The target was an XRE family transcriptional regulator from an unclassified Pantoea. Its binding site spanned several helices and neighbouring loops, where acidic side chains lay beside hydrophobic and aromatic ones.

Target sequence: MDGHTSPARFLAYLLTEHDISETQLCDRCGLDSDIAWAFLAGHLPVTQTLAEQLGTVFHSPGFWLTRQAIWMRARSDADAQAGCDGTPPC

The binder was a nanobody of 121 residues, starting from this sequence: QVQLVESGGGSVQAGGSLRLSCAASGVTSSIVVNGWFRQAPGKQREFVAAISRKGGTTYYADSVKGRFTITRDNAKNTMYLQMDSLKPEDTAVYYCNAYVRLSANRYEEYWGQGTQVTVSS

The predicted pose of the binder on its target:
């Protein structure tokens, strides 16, 4: 259940809750704006670099890496139960 | 509309190197991020590396960091993945992709056909 929210959707929630724009996110976290947008669209995973950047403002780098791992595990479990083995994106 | 063509795949012994290329054509100025993904038989497709158009900012999966290098030649509309210190677990079909932003909330994702990389011990 805790793994159903992707890191991207969780970040989007934080931005809305704290009234932070994408521009402010990029400025505060030192993010490339195109990378930030692609991440928020669900196309890029949390990497070590991105976790470090996000963790400067939101939680910690470890938080983002852990949330990515939980999300990936939850997706893998759901794919196995639904019979969706290795078919991208599932 | 963007077309992507991978090349440079093949077979190599463990510890060896390969360089993959991804040539882009069409409306390439709208590409904002290029990436490499891979899929081994029976496994989910996984992220390998990405590079931004604007700043050339690079991102790597932990499993390849320090061994793989993504670069981009904007003049040739081609990106590269230099793969060094290859291991048998790097065996997969490698796909390049392009992420195109059409508007604030509209995007398109384009994929190449894939190129096989086989690393034998």
């Amino acid at each position: 259940m805790d793994g159903h929210t992707s890191p991207a959707r969780f970040l989007a929630y934080l931005l809305t809750e704290h009234d932070i724009s994408e521009t402010q996110l990029c400025d505060r976290c030192g993010l490339d704006s195109d990378i930030a947008w692609a991440f928020l669209a669900g196309h890029l995973p949390v990497t070590q670099t991105l976790a470090e950047q996000l963790g400067t403002v939101f939680h910690s780098p470890g938080f983002w890496l852990t949330r990515q791992a939980i999300w990936m595990r939850a997706r893998s479990d759901a794919d196995a139960q639904a019979g969706c083995d290795g078919t991208p994106p599932c | 509309q963007v077309q992507l063509v991978e090349s440079g795949g093949g077979s190599v012994q463990a510890g060896g190197s390969l360089r993959l290329s991804c040539a882009a054509s069409g409306v390439t100025s709208s590409i904002v991020v290029n990436g490499w993904f891979r899929q081994a038989p029976g496994k989910q497709r996984e992220f390998v590396a990405a590079i931004s158009r604007k700043g050339g900012t690079t991102y790597y999966a932990d499993s390849v960091k320090g061994r793989f290098t993504i670069t981009r030649d904007n003049a040739k509309n081609t990106m590269y993945l230099q793969m060094d210190s290859l291991k048998p677990e790097d065996t997969a079909v490698y796909y390049c992709n392009a992420y195109v932003r059409l508007s604030a909330n509209r995007y398109e994702e384009y994929w190449g056909q894939g190129t096989q990389v086989t690393v034998s011990s």

All structures and binding effects described here were predicted by computation, and none was measured. Residues are numbered sequentially along each chain, without an antibody numbering scheme.

In the starting model, CDR1 rested against target D34 and I35. CDR2 hydrogen bonded to target D32 and Q53, while CDR3 covered target W37, A38 and H43. The framework added contacts around target P45, D79 and P88. Each design made one replacement in the template, meaning the best design so far, and was compared with it.

With V32L in CDR1, the modelled interface deteriorated. Leucine lay against target D34 just as valine had, so its extra carbon brought no new partner. More hydrophobic bulk was probably unwelcome beside this charged residue, and the template kept valine.

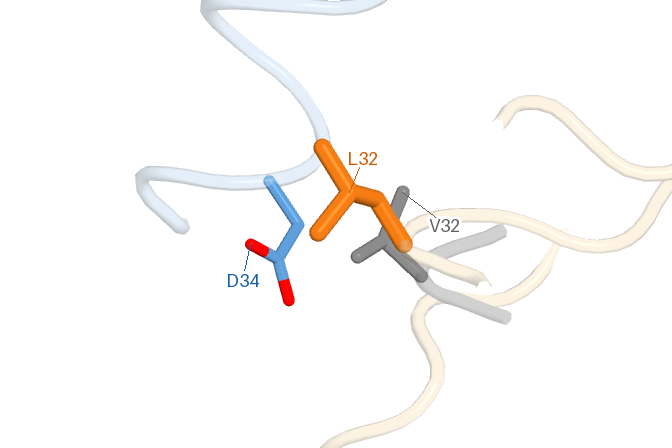
V32L is shown beside target D34, with the old side chain in gray, the new one in orange and the target residue in blue. Here and below, any dashes link polar atoms that lie close in one sampled model; the description keeps to bonds found in a majority of the models.

E109A in CDR3 left the modelled interface essentially unchanged. Glutamate had rested against target H43 and hydrogen bonded to it, whereas alanine hardly reached it. The glutamate apparently gave little net benefit, perhaps because the cost of partly burying its charge offset the bond. The replacement was not adopted.

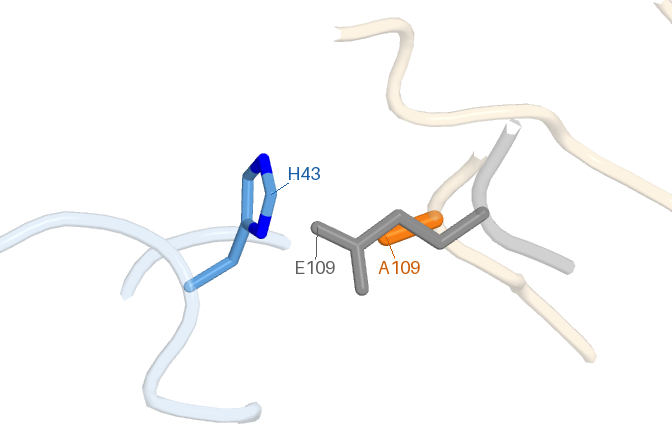
E109A is shown with target H43.

The modelled interface deteriorated with K54G in CDR2. Lysine had only grazed target D32, S33 and D34, and glycine made no lasting contact. A positive charge can attract nearby aspartates without close packing, and glycine makes a loop more flexible, so either effect could have contributed. Lysine stayed.

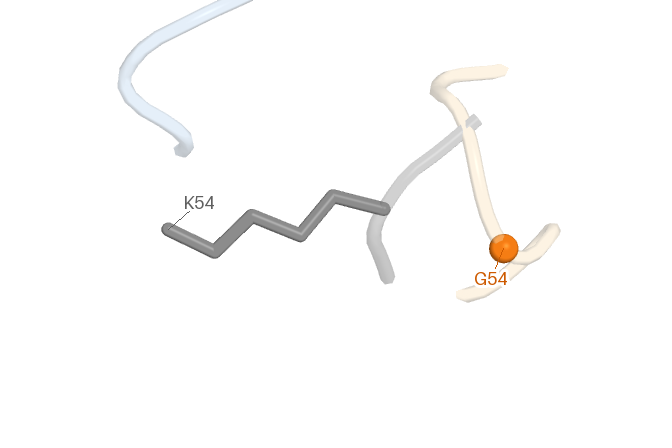
K54G is shown with the old binder laid onto the new pose.

T57N, also in CDR2, caused the modelled interface to deteriorate. Threonine had both packed against target D32 and hydrogen bonded to it. Asparagine scarcely touched that residue, and new packing between binder S52 and target D32 did not compensate. Polarity alone seemed insufficient without the geometry of the threonine hydroxyl, and the template was left as it was.

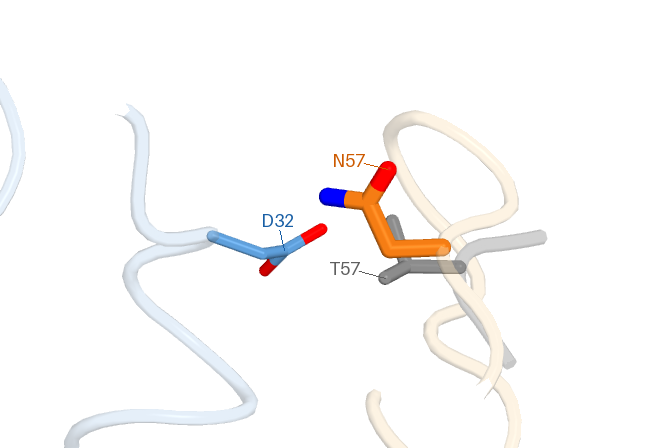
T57N is shown next to target D32.

In the design carrying Y99V in CDR3, the modelled interface deteriorated. The tyrosine ring had spanned target W37, A38 and H43, but valine reached only W37. Although binder Q39 gained a hydrogen bond to the backbone of target D85, the loss of broad aromatic coverage probably mattered more. Tyrosine was retained.

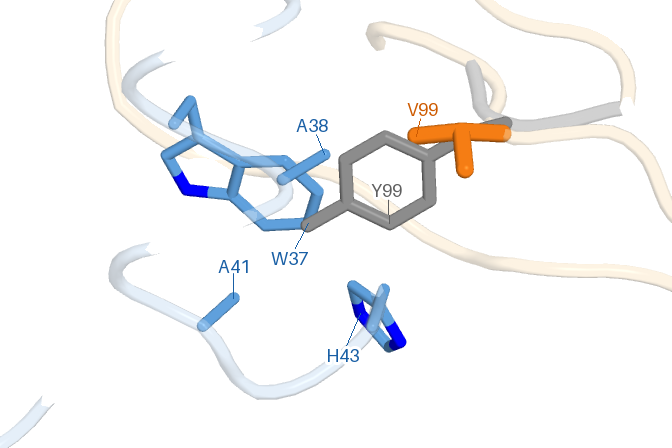
Y99V is shown among target W37, A38, A41 and H43.

After Y107W in CDR3, the modelled interface held steady. Tyrosine had contacted target W37 and H43, while tryptophan contacted W37 alone. Either ring apparently served as a partner for the target tryptophan, and with no advantage from the larger one, tyrosine stayed.

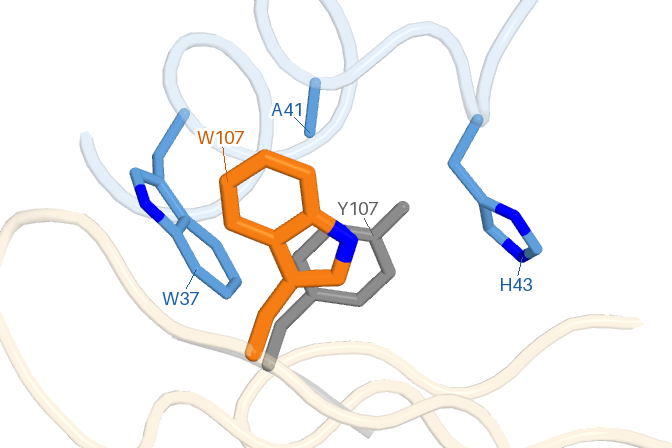
Y107W is shown with target W37, A41 and H43.

R101M in CDR3 made the modelled interface deteriorate sharply. Arginine had lain against target W37, and with methionine the binder could no longer be placed reliably. Methionine preserves a long side chain but lacks the positive guanidinium group, which may have suited both the aromatic ring and nearby acidic residues. The design was discarded.

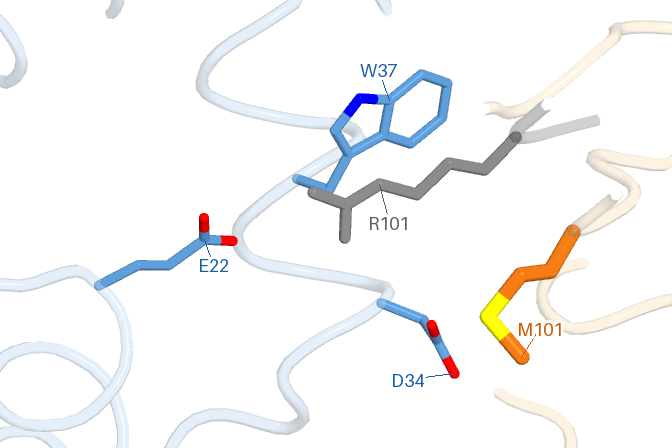
R101M is shown with target E22, D34 and W37.

With N105T in CDR3, the modelled interface improved. Asparagine had only brushed target W37 and threonine had no steady partner, so local contacts did not explain the gain. Elsewhere, binder Y59 gained packing against target L44 and a hydrogen bond to the backbone of P45, while giving up its packing against target T49 and its bond to Q53. Binder Q39 formed a hydrogen bond to target T87, and binder F47 left target T47. The branched threonine may have acted indirectly through loop shape. This design became the template.

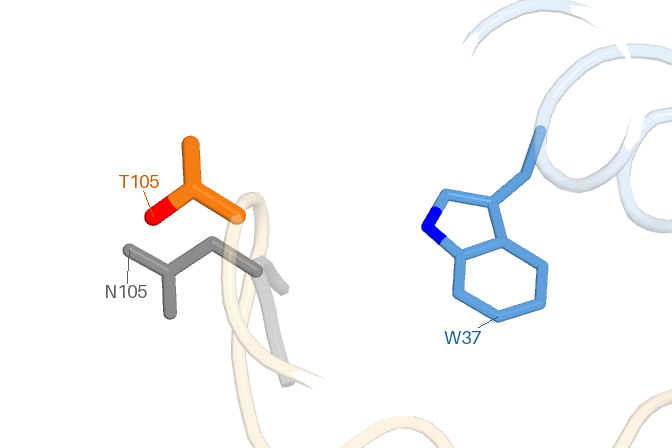
N105T is shown near target W37.

The modelled interface deteriorated greatly with R101N in CDR3. In this template, arginine formed a salt bridge with target E22 as well as lying against W37, but the asparagine variant had no dependable binding arrangement. Since neither a long nonpolar residue nor a short polar one could substitute, the position probably needed charge together with reach. Arginine remained.

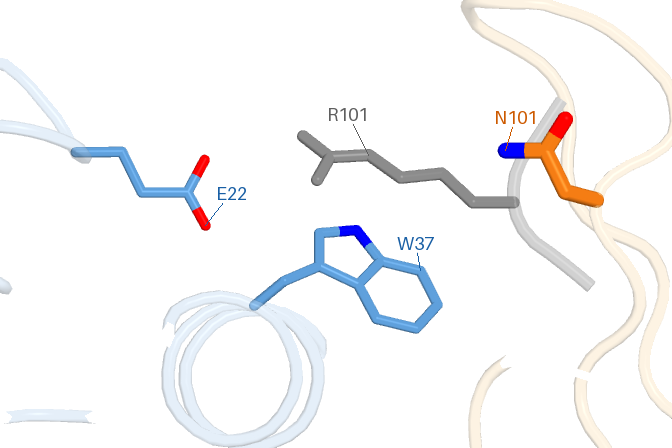
R101N is shown with target E22 and W37, the variant laid onto the earlier design's pose.

S52L in CDR2 brought a severe deterioration of the modelled interface. Serine had hydrogen bonded to target D32 while sitting against I35, and leucine left the binder's position uncertain. It removed the hydroxyl and probably crowded a tight space, so serine was kept.

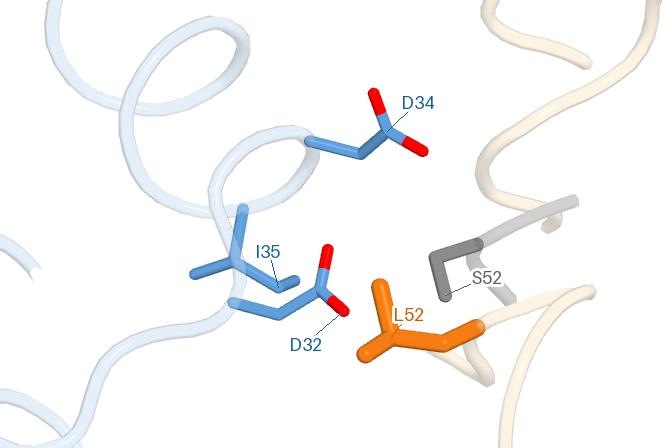
S52L is shown with target D32, D34 and I35.

When Y99R was introduced in CDR3, the modelled interface deteriorated sharply. Tyrosine had packed against target W37 and H43, whereas arginine yielded no convincing complex and was not carried forward. Together with the valine result, this suggested that the site preferred an aromatic ring, for which a long, flexible cation was a poor substitute.

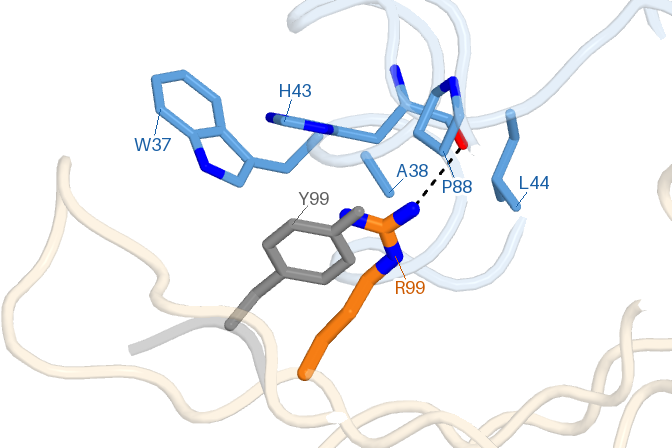
Y99R is shown with target W37, A38, H43, L44 and P88.

With S52H in CDR2, the modelled interface deteriorated severely. Serine's bond to target D32 and contact with I35 gave way to a complex that could not be modelled with confidence. Histidine can donate a hydrogen bond, so its size or geometry was the likelier problem. The template was unchanged.

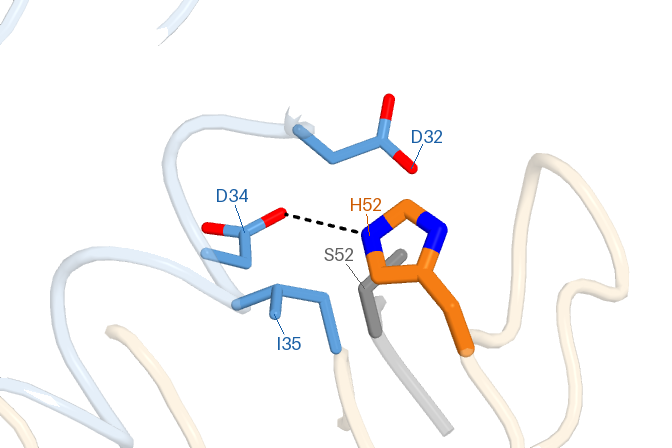
S52H is shown beside target D32, D34 and I35.

S52F, at the same position, made the modelled interface deteriorate greatly. Phenylalanine might in principle pack against target I35, but it cannot replace serine's hydrogen bond to target D32, and no reliable placement emerged. Aliphatic, polar and aromatic replacements had now fared alike, pointing to a need for a small residue. Serine stayed.

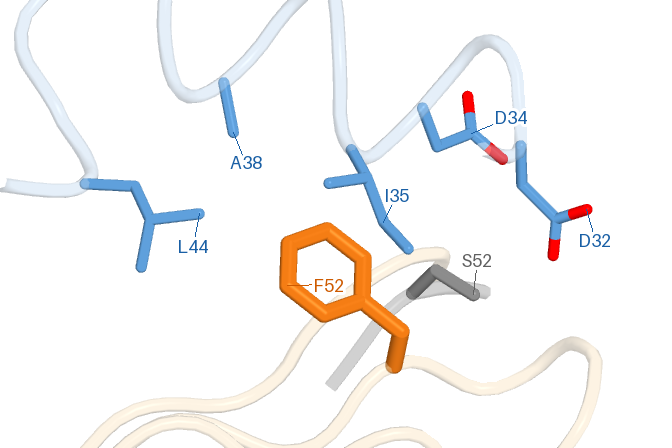
S52F is shown among target D32, D34, I35, A38 and L44.

A large deterioration of the modelled interface followed T57L in CDR2. Threonine had hydrogen bonded to target D32 and packed against D32 and I35, while leucine merely skimmed D32. Binder V33, F47 and Y59 gained packing, but other binder residues lost contacts with target W37, T87 and P88. As with asparagine, loss of a well-placed hydroxyl was the likely cause, here compounded by a nonpolar group facing a carboxylate. Threonine was retained.

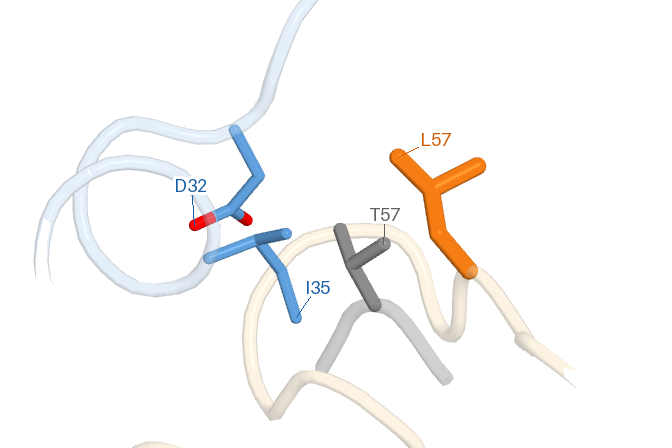
T57L is shown with target D32 and I35.

In the design carrying Y59W in CDR2, the modelled interface deteriorated sharply. Tyrosine had nestled among target I35, L44, T47 and L50, hydrogen bonding to T47 and the backbone of P45. The tryptophan variant could not be positioned confidently and was set aside. Its wider ring, lacking the hydroxyl, probably could not reproduce this combination of packing and polar contacts.

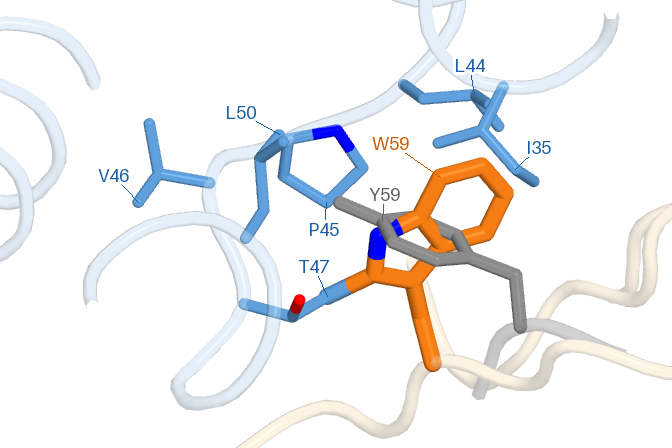
Y59W is shown with target I35, L44, P45, V46, T47 and L50.

V32A in CDR1 improved the modelled interface. Valine had touched target D34 and W37, whereas alanine kept only D34, and the binder shifted on the target. Binder V33, F47 and Y59 gained packing against target I35, T47 and T49, respectively. Binder Q39 and T57 lost their hydrogen bonds to target T87 and D32, and binder R45 lost its packing against target P88. Given the opposite result with leucine, less bulk here plausibly let the binder settle more comfortably. This design, retaining N105T, became the template.

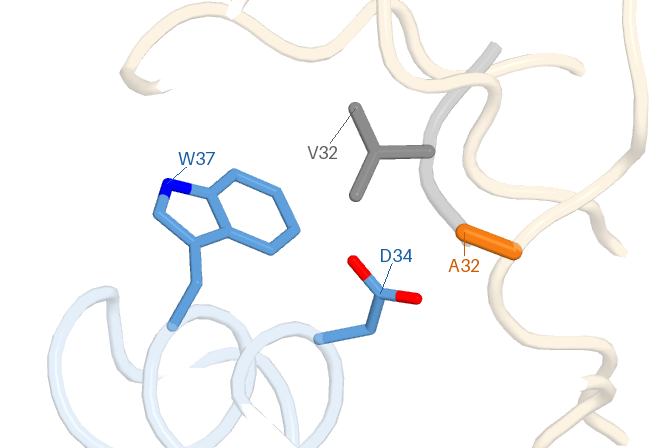
V32A is shown with target D34 and W37.

The modelled interface improved with E109N in CDR3. Glutamate made only glancing contact with target H43 in this template, but asparagine packed against it and formed a hydrogen bond. That histidine also gained packing from binder F37 and a hydrogen bond from binder N97. Binder Y99 lost its own bond to target H43 while gaining contact with A38, and binder R101 lost a salt bridge with target D34. A short, neutral amide may have supplied the bond that alanine could not, without the cost of burying a charge. The replacement was kept.

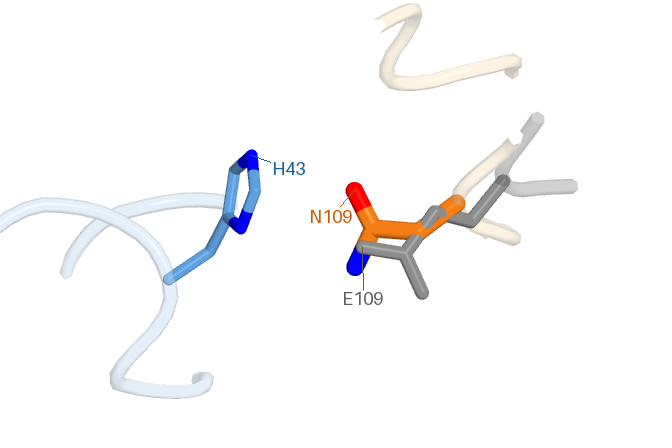
E109N is shown beside target H43.

The best design overall was V32A+N105T+E109N. Its modelled interface was greatly improved over that of the starting nanobody and was predicted with confidence.

Final sequence: QVQLVESGGGSVQAGGSLRLSCAASGVTSSIAVNGWFRQAPGKQREFVAAISRKGGTTYYADSVKGRFTITRDNAKNTMYLQMDSLKPEDTAVYYCNAYVRLSATRYENYWGQGTQVTVSS

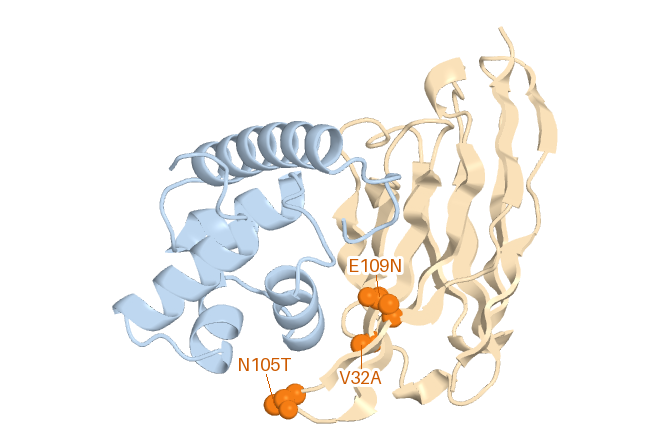
The whole final complex is shown with the target in pale blue, the binder in pale orange and the side chains that differ from the start as orange spheres.

Around target D32, D34 and I35, the predictions favored compact binder residues: alanine at 32, serine at 52 and threonine at 57, although the threonine's hydrogen bond did not persist in the final model. They also favored keeping the positive charges of binder K54, which ended in a salt bridge with target D34, and binder R101, whose importance the final contacts did not explain.

Aromatic residues carried much of the predicted packing. Binder Y59 suited the surface around target I35 and L50, binder Y99 spanned target W37, A38 and H43, and binder position 107 accepted tyrosine or tryptophan. Threonine was favored at binder position 105, where it ultimately touched target W37, and neutral asparagine at 109, facing target H43. The predictions argued against adding bulk at binder positions 32, 52, 57 or 59, removing the ring at 99, or giving up the long, positive side chains at 54 and 101.